Scientist: The target is the alkyl hydroperoxide reductase subunit C/thiol specific antioxidant domain-containing protein from Phycisphaerae bacterium.

Target sequence: MASKTIASLILSLISGCQALNTTGNNIHRHEAELPVLCAVFLTPDCPIANAMAPSLRRIGEFAQASNKKMLLIYPRQGLTSKEIEHHVKAYGLVGQPILDPEHRWVKALNARVTPEAFVFTQADDGVQVIYQGRVNDLFRGVGNRQEQARNHEFRDAIERVNSGDYMPRSGPAAVGCTIEP

Starting minibinder: MRVRFLDEEEFEEALKRGEIEMLGEPRIAQYISKDGKEPNDVLLAKVKNKDGEILYARVRSPSLRLQ

Predicted starting complex, target first:
Amino acid sequence: MASKTIASLILSLISGCQALNTTGNNIHRHEAELPVLCAVFLTPDCPIANAMAPSLRRIGEFAQASNKKMLLIYPRQGLTSKEIEHHVKAYGLVGQPILDPEHRWVKALNARVTPEAFVFTQADDGVQVIYQGRVNDLFRGVGNRQEQARNHEFRDAIERVNSGDYMPRSGPAAVGCTIEP
Amino acid sequence: MRVRFLDEEEFEEALKRGEIEMLGEPRIAQYISKDGKEPNDVLLAKVKNKDGEILYARVRSPSLRLQ
Repeated sequence: MASKTIASLILSLISGCQALNTTGNNIHRHEAELPVLCAVFLTPDCPIANAMAPSLRRIGEFAQASNKKMLLIYPRQGLTSKEIEHHVKAYGLVGQPILDPEHRWVKALNARVTPEAFVFTQADDGVQVIYQGRVNDLFRGVGNRQEQARNHEFRDAIERVNSGDYMPRSGPAAVGCTIEP
Repeated sequence: MRVRFLDEEEFEEALKRGEIEMLGEPRIAQYISKDGKEPNDVLLAKVKNKDGEILYARVRSPSLRLQ
């Protein structure tokens, strides 16, 4: 059947006239359904990240229950897959462990510390950040730990996207261990 | 997340022609390209199309930068 081919030819002729107007304009009317992902940056020897493990386990379970992938990203050079799998098991973390020794994820999300939390969409050409910030407020600063977290910004960001609210709303800056270059 | 990709001219024309209607204030969203060399902010707006469907307009603008 040639009906679609004939319709495409007619559209091509019309588009040909419009293509002669400007060389610098990129007119795209493309729509896509983009996935939403969650990530947290970790190192096995970061006491701040390790102190947040019980919260991160619950958040990872929540993300899985709502069909959101949780990436557990390990940017320190020299780590092995065996070491990060052991850390995940030892601390009861929930998510996909990822070695990031070349800092591809650090650069893609502009991460600076561990633990730092993200909610983002992923497209063919890059990522759009919905949430960047602390996991919660258990630490108000390095060496300034509270008895319990009172604000749960990472979980709250996941709840917002689960409700269909994708507008960017980042949280307070994360407190943690600096990611070395 | 259902997204329509637009540049500034396309976005302004779509609004002017009534093809989309803004549902609240747009926000600048951090966007980091795959090559990682030049992060560019985008404008993100919740919109309704002519069929009444809700989606997000992601608007690329050369003048936007990280805030």

Colleague: All the structures and outcomes here are model predictions, untested by experiment.

Scientist: Is changing binder Ile28 to Lys a predicted upgrade for binding?

Colleague: No, it's a sideways move. Either side chain on strand 3 only grazes target Pro168, so probably little is at stake. The starting design remains the incumbent.

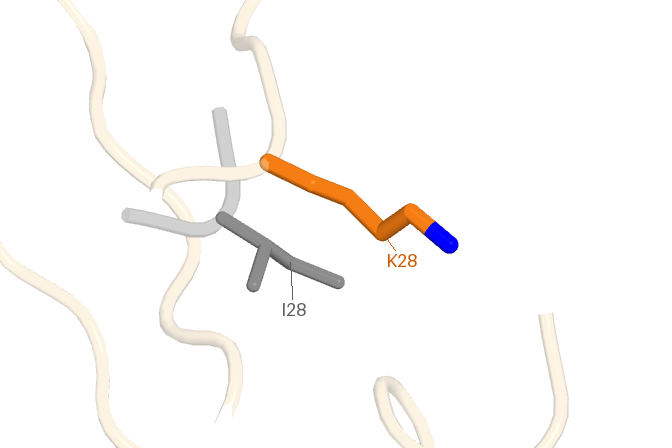
Binder Ile28 to Lys, old side chain gray and new orange, with target residues, otherwise blue, too distant to draw. Throughout, dashed lines are the polar contacts of just the one model drawn; the discussion ignores those that don't recur across predictions.

Scientist: Tell me if Arg2 to Tyr compromises binding.

Colleague: Yes, predicted binding is badly compromised. This strand 1 position trades a salt bridge with target Glu31 for packing against target Arg29 and Glu33. The binder shifts, gaining contacts with target Ile27, but its Val3 and Phe5 lose their backbone hydrogen bonds to target Ala32 and His30. Arginine's charge may help align the strand.

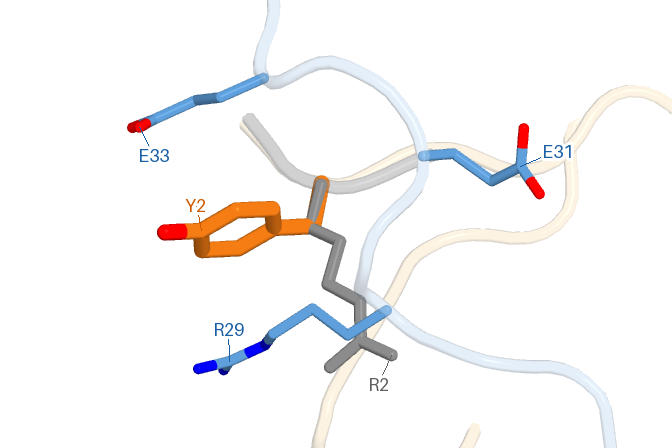
Binder Arg2 to Tyr near target Arg29, Glu31 and Glu33, with the old binder overlaid on the new pose.

Scientist: Is the variant with Met1 to Tyr, Arg4 to His, Glu10 to Val and Arg60 to His predicted to be the better binder?

Colleague: No, predicted far worse. Binder Tyr1 keeps methionine's contacts and adds a hydrogen bond to target Gln128. However, binder His4 lacks arginine's salt bridge to target Glu31, and binder Phe5 leaves target Ala32. The other two positions have little or no contact, and no single change can be blamed.

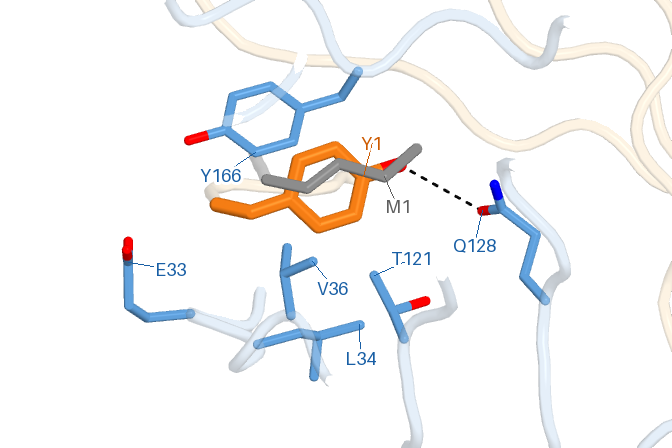
Binder Met1 to Tyr near target Glu33, Leu34, Thr121, Gln128 and Tyr166.

Scientist: Are Arg4 to Leu, Met22 to Leu, Tyr31 to Lys and Arg60 to Asn together an upgrade?

Colleague: No, they're a sideways move in predicted binding. Binder Leu4 still rests against target Glu31, without the salt bridge. On strand 3, Lys31 replaces tyrosine's hydrogen bonds and broad packing with a salt bridge and packing at target Asp125 alone. Binder positions 22 and 60 make no lasting contact. The gains and losses may offset each other.

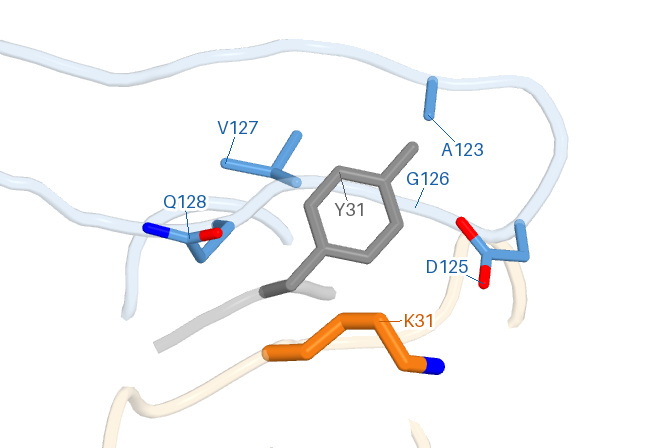
Binder Tyr31 to Lys near target Asp125, Gly126, Val127 and Gln128.

Scientist: Tell me if combining Met1 to Gly, Arg2 to Lys, Tyr56 to Ile and Arg58 to Met compromises binding.

Colleague: Yes, severely in the prediction, and no reliable pose emerges. Previously, binder Met1 and strand 5's Tyr56 both lay against target Tyr166, while binder Arg2 and Arg58 paired with target Glu31 and Asp125. Disturbing packing and charge pairs together may remove too much support.

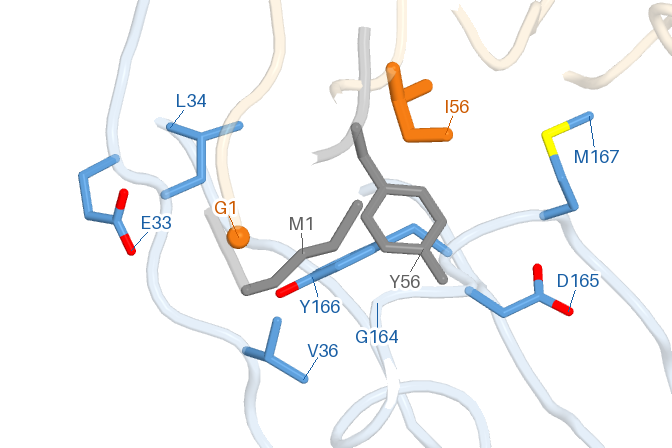
Binder Met1 to Gly and Tyr56 to Ile near target Glu33, Leu34, Tyr166 and Met167.

Scientist: Is the Ser63 to Ala variant predicted to be the better binder here?

Colleague: No, predicted comparable. This binder loop position has no stable target contact with or without its hydroxyl. The starting design stays.

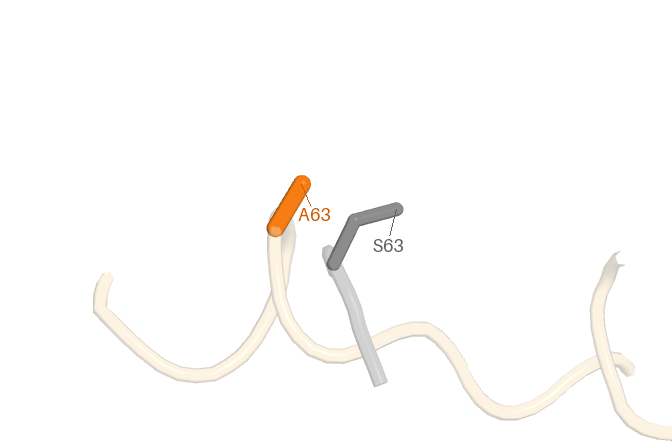
Binder Ser63 to Ala, with no target residue close enough to draw.

Scientist: Is Tyr31 to Ile an upgrade over the incumbent?

Colleague: Yes, it's a predicted upgrade for binding, and becomes the incumbent. Isoleucine gives up tyrosine's hydrogen bonds to target Asp125 and Gly126 but still lies against both and Gln128. The pose shifts and some packing elsewhere goes, so the contacts don't explain the gain. A beta-branched side chain may simply suit strand 3.

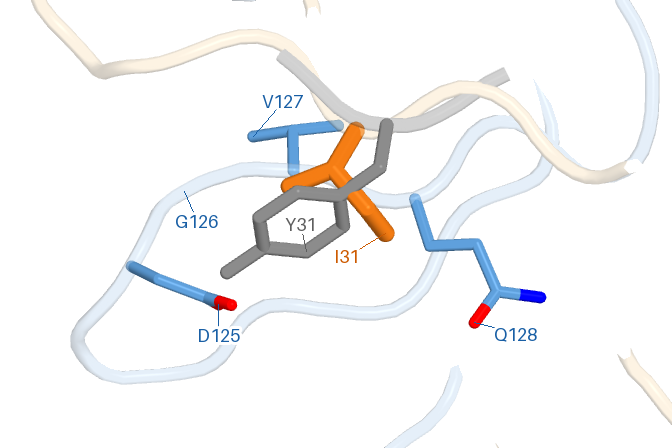
Binder Tyr31 to Ile near target Asp125, Gly126 and Gln128, with the old binder overlaid on the new pose.

Scientist: Tell me if Arg4 to Leu alone compromises binding.

Colleague: No, predicted binding is intact and about level. Leucine loses the salt bridge to target Glu31 but keeps the packing, and the shifted binder picks up contacts with target Ile10, Ile14 and Arg29. That salt bridge looks dispensable here, though the incumbent keeps Arg4.

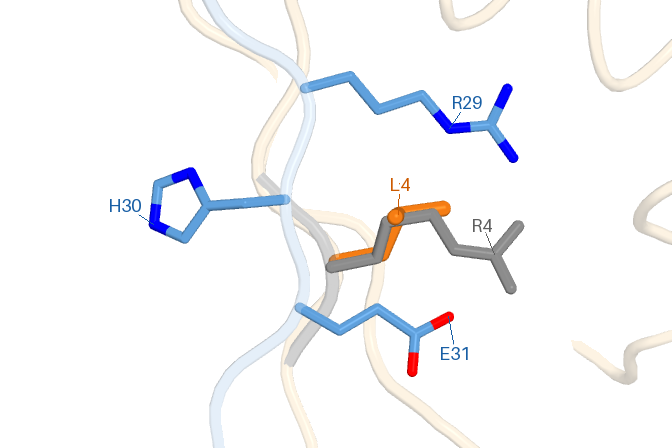
Binder Arg4 to Leu near target Arg29, His30 and Glu31, with the old binder overlaid on the new pose.

Scientist: Is the variant with Met1 to Ile, Val3 to Met, Gly18 to Trp and Tyr56 to Met predicted to bind better?

Colleague: No, predicted far worse, with no trustworthy placement. In the incumbent, Met1 and Val3 pair with the target backbone at Leu34 and Ala32, and loop residue Gly18 makes no regular contact. Binder Tyr56 hydrogen bonds to the backbone of target Gly164 and Tyr166. Methionine lacks that hydroxyl, which is one possible cause among several.

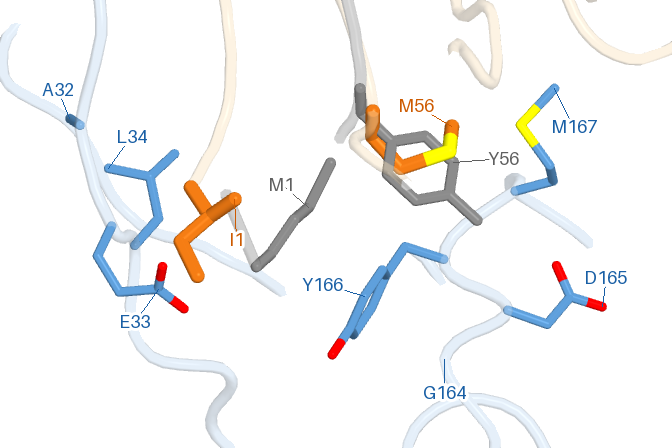
Binder Met1 to Ile and Tyr56 to Met, overlaid on the earlier pose near target Leu34, Gly164 and Tyr166.

Scientist: Are Met1 to His, Arg4 to Glu, Phe5 to Tyr and Tyr56 to Lys an upgrade?

Colleague: No, they're a steep predicted downgrade, leaving the pose uncertain. Binder Met1, Phe5 and Tyr56 supplied packing around target Leu34 and Tyr166, and all become more polar. Binder Glu4 could also repel target Glu31, arginine's former partner. These effects can't be separated.

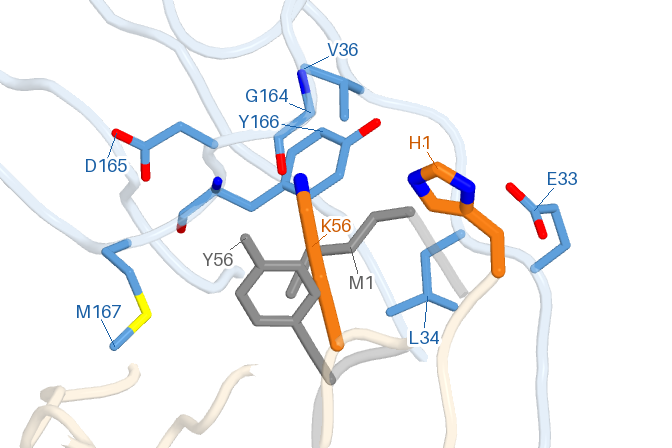
Binder Met1 to His and Tyr56 to Lys, overlaid on the earlier pose near target Leu34, Tyr166 and Met167.

Scientist: Tell me if Phe5 to Trp, Leu15 to Phe, Ala29 to Val and Ile31 to Thr compromise binding.

Colleague: Yes, predicted binding suffers greatly, and the binder has no convincing placement. Its Phe5 sat against target His30 and Leu34, and its Ala29 and Ile31 against target Gln128, while its helical Leu15 had no consistent contact. Larger side chains might crowd the interface or the fold, and threonine offers less nonpolar surface.

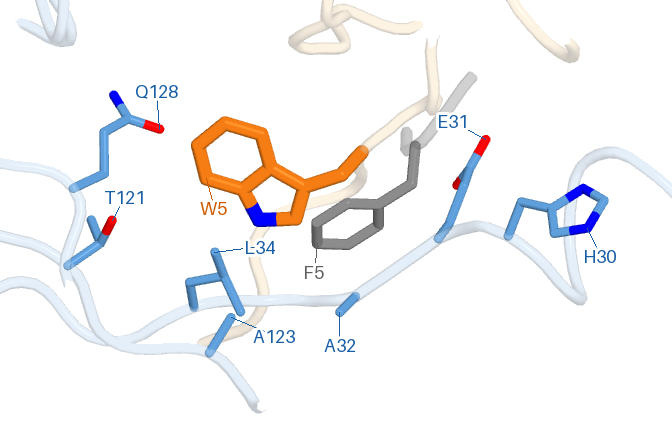
Binder Phe5 to Trp, overlaid on the earlier pose near target His30, Ala32, Leu34 and Gln128.

Scientist: Is the variant with Glu12 to Ile, Ile28 to Lys, Leu44 to Val and Lys48 to Arg predicted to be the better binder?

Colleague: Yes, predicted better, and all four changes carry forward. On strand 4, the smaller Val44 keeps contact with target Pro168 but releases Met167. The pose shifts, and binder Arg27 regains its packing against that proline. Binder Ile12 loses a glancing contact with target Ser12, binder Lys28 still only grazes the proline, and binder Arg48 has no stable contact. The binder may settle better on this target loop, but no single change earns the credit.

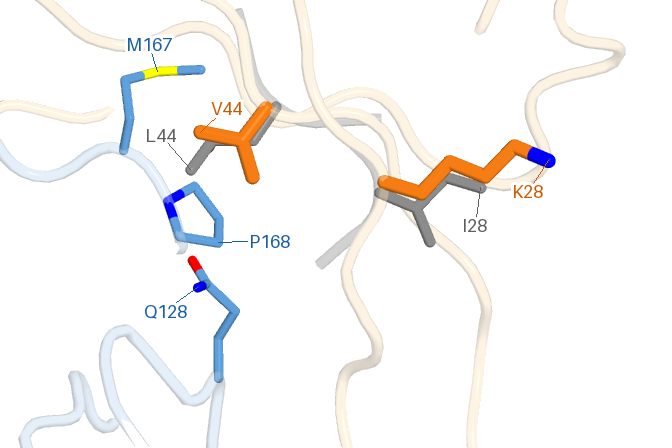
Binder Leu44 to Val and Ile28 to Lys near target Gln128, Met167 and Pro168, with the old binder overlaid on the new pose.

Scientist: Are Arg17 to His, Ile32 to Ser, Ala45 to Phe and Leu55 to Tyr an upgrade over that incumbent?

Colleague: No, they're a large downgrade in predicted binding. On strand 3, Ser32 keeps the backbone hydrogen bond to target Val127 but loses isoleucine's packing against target Ala108. The other changed positions hardly reach the target. The binder shifts and gains some contacts, but its Met1 and Phe5 lose hydrogen bonds to target Glu33 and His30. Lost nonpolar packing or an altered fold could contribute.

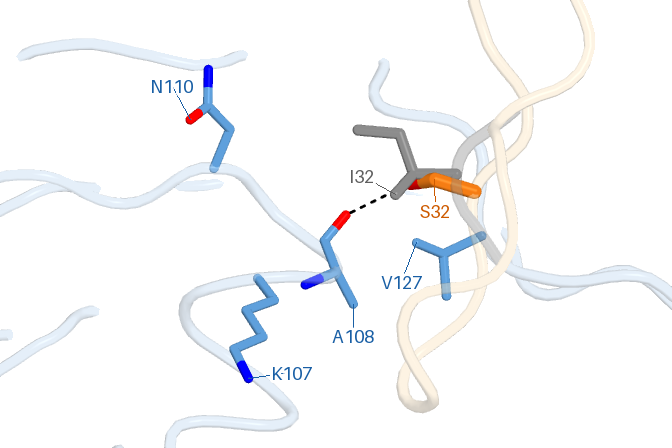
Binder Ile32 to Ser near target Lys107, Ala108, Asn110 and Val127.

Scientist: Tell me if Glu21 to Lys compromises binding.

Colleague: Yes, predicted binding is heavily compromised. Neither residue at this strand 2 position holds a target contact, yet the pose moves, and binder Met1 loses its backbone hydrogen bonds to target Glu33 and Leu34. The charge reversal may act indirectly, since local contacts offer no explanation.

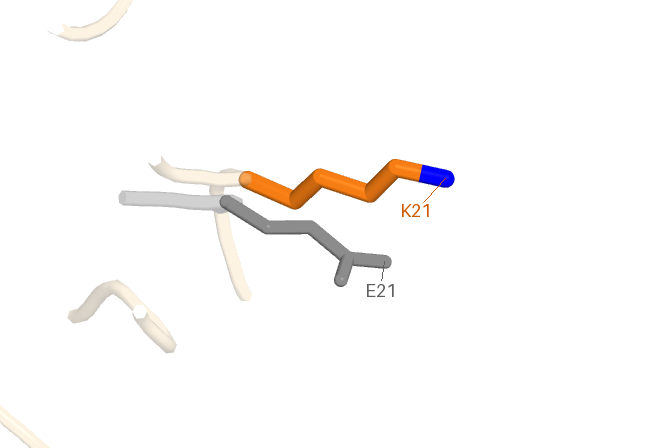
Binder Glu21 to Lys, with the old binder overlaid on the new pose and no target residue near enough to draw.

Scientist: Is Ser63 to Ala, made on the present incumbent, predicted to give the better binder?

Colleague: No, predicted far worse. The pose shifts, but this loop position still has no stable contact to explain why. The same change was neutral in the starting design, so tolerance may not transfer between designs.

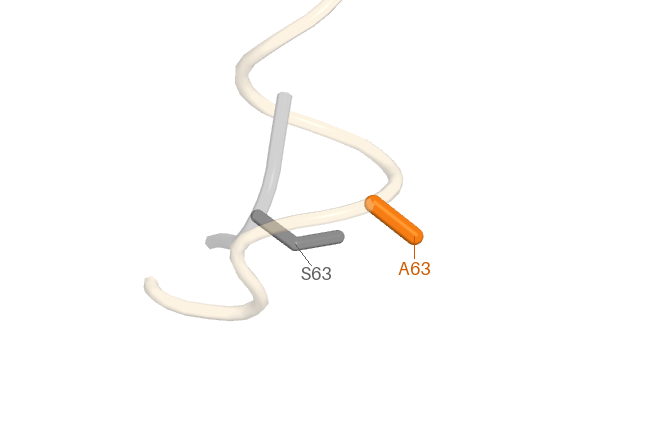
Binder Ser63 to Ala, with the old binder overlaid on the new pose and no target residue in drawing range.

Scientist: Is Glu53 to Asp an upgrade for binding?

Colleague: No, it's a predicted sideways move. This strand 5 side chain shortens but keeps its charge, and neither version engages the target consistently.

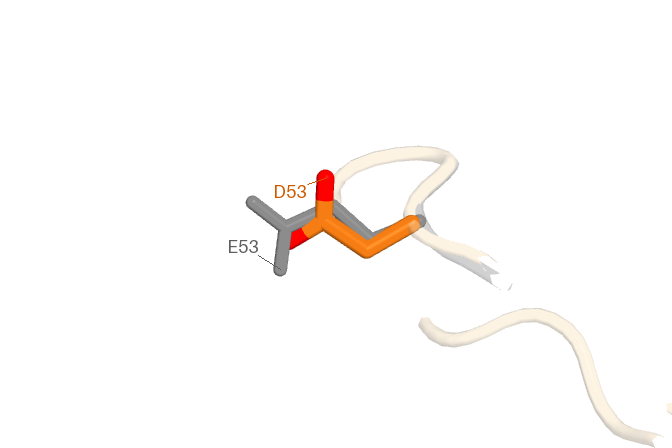
Binder Glu53 to Asp, with no target residue close enough to show.

Scientist: Tell me if Asp35 to Tyr compromises binding.

Colleague: No, predicted binding is intact and essentially unchanged. Aspartate in this binder loop had no lasting contact, whereas tyrosine and neighboring Lys34 both lean on target Arg104. Aromatic rings often pack well against arginine, but this brings no evident gain, and the incumbent stays.

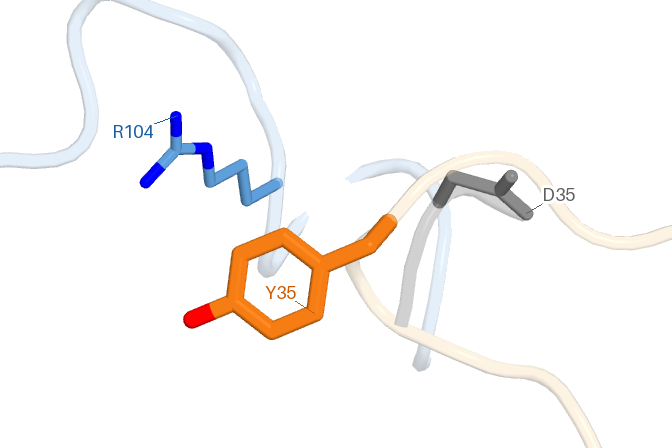
Binder Asp35 to Tyr beside target Arg104.

Scientist: Which design comes out best overall?

Colleague: The one carrying Glu12 to Ile, Ile28 to Lys, Tyr31 to Ile, Leu44 to Val and Lys48 to Arg. It is predicted to bind better than the start, with a confidently modelled interface.

Final sequence: MRVRFLDEEEFIEALKRGEIEMLGEPRKAQIISKDGKEPNDVLVAKVRNKDGEILYARVRSPSLRLQ

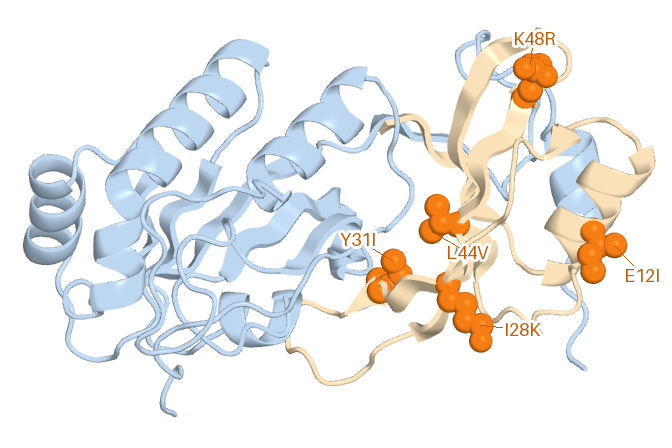
The final complex, target pale blue and binder pale orange, with side chains that differ from the start as orange spheres.

Scientist: What does this target want from a binder?

Colleague: The predictions favor backbone pairing at two sites. Binder Met1, Val3 and Phe5 pair with target Leu34, Ala32 and His30, supported by nonpolar side chains. Binder Ile32 pairs with target Val127 while covering target Ala108. Beside it, at binder position 31, isoleucine is favored over tyrosine, the only gain traced to a single change.

The target loop from Gly164 to Pro168 is met by binder Tyr56's ring and hydroxyl, Arg27's long hydrogen-bonding side chain, and the small nonpolar Ala29 and Val44. Binder Arg58 and Arg4 complement target Asp125 and Glu31, although leucine is tolerated at position 4.

The predictions disfavor tyrosine at binder position 2, and every variant replacing Met1, Phe5, Ile32 or Tyr56 fares far worse, though always alongside other changes. They also favor keeping binder Glu21 and Ser63 in this design, so avoid assuming that a residue without target contacts is free to change.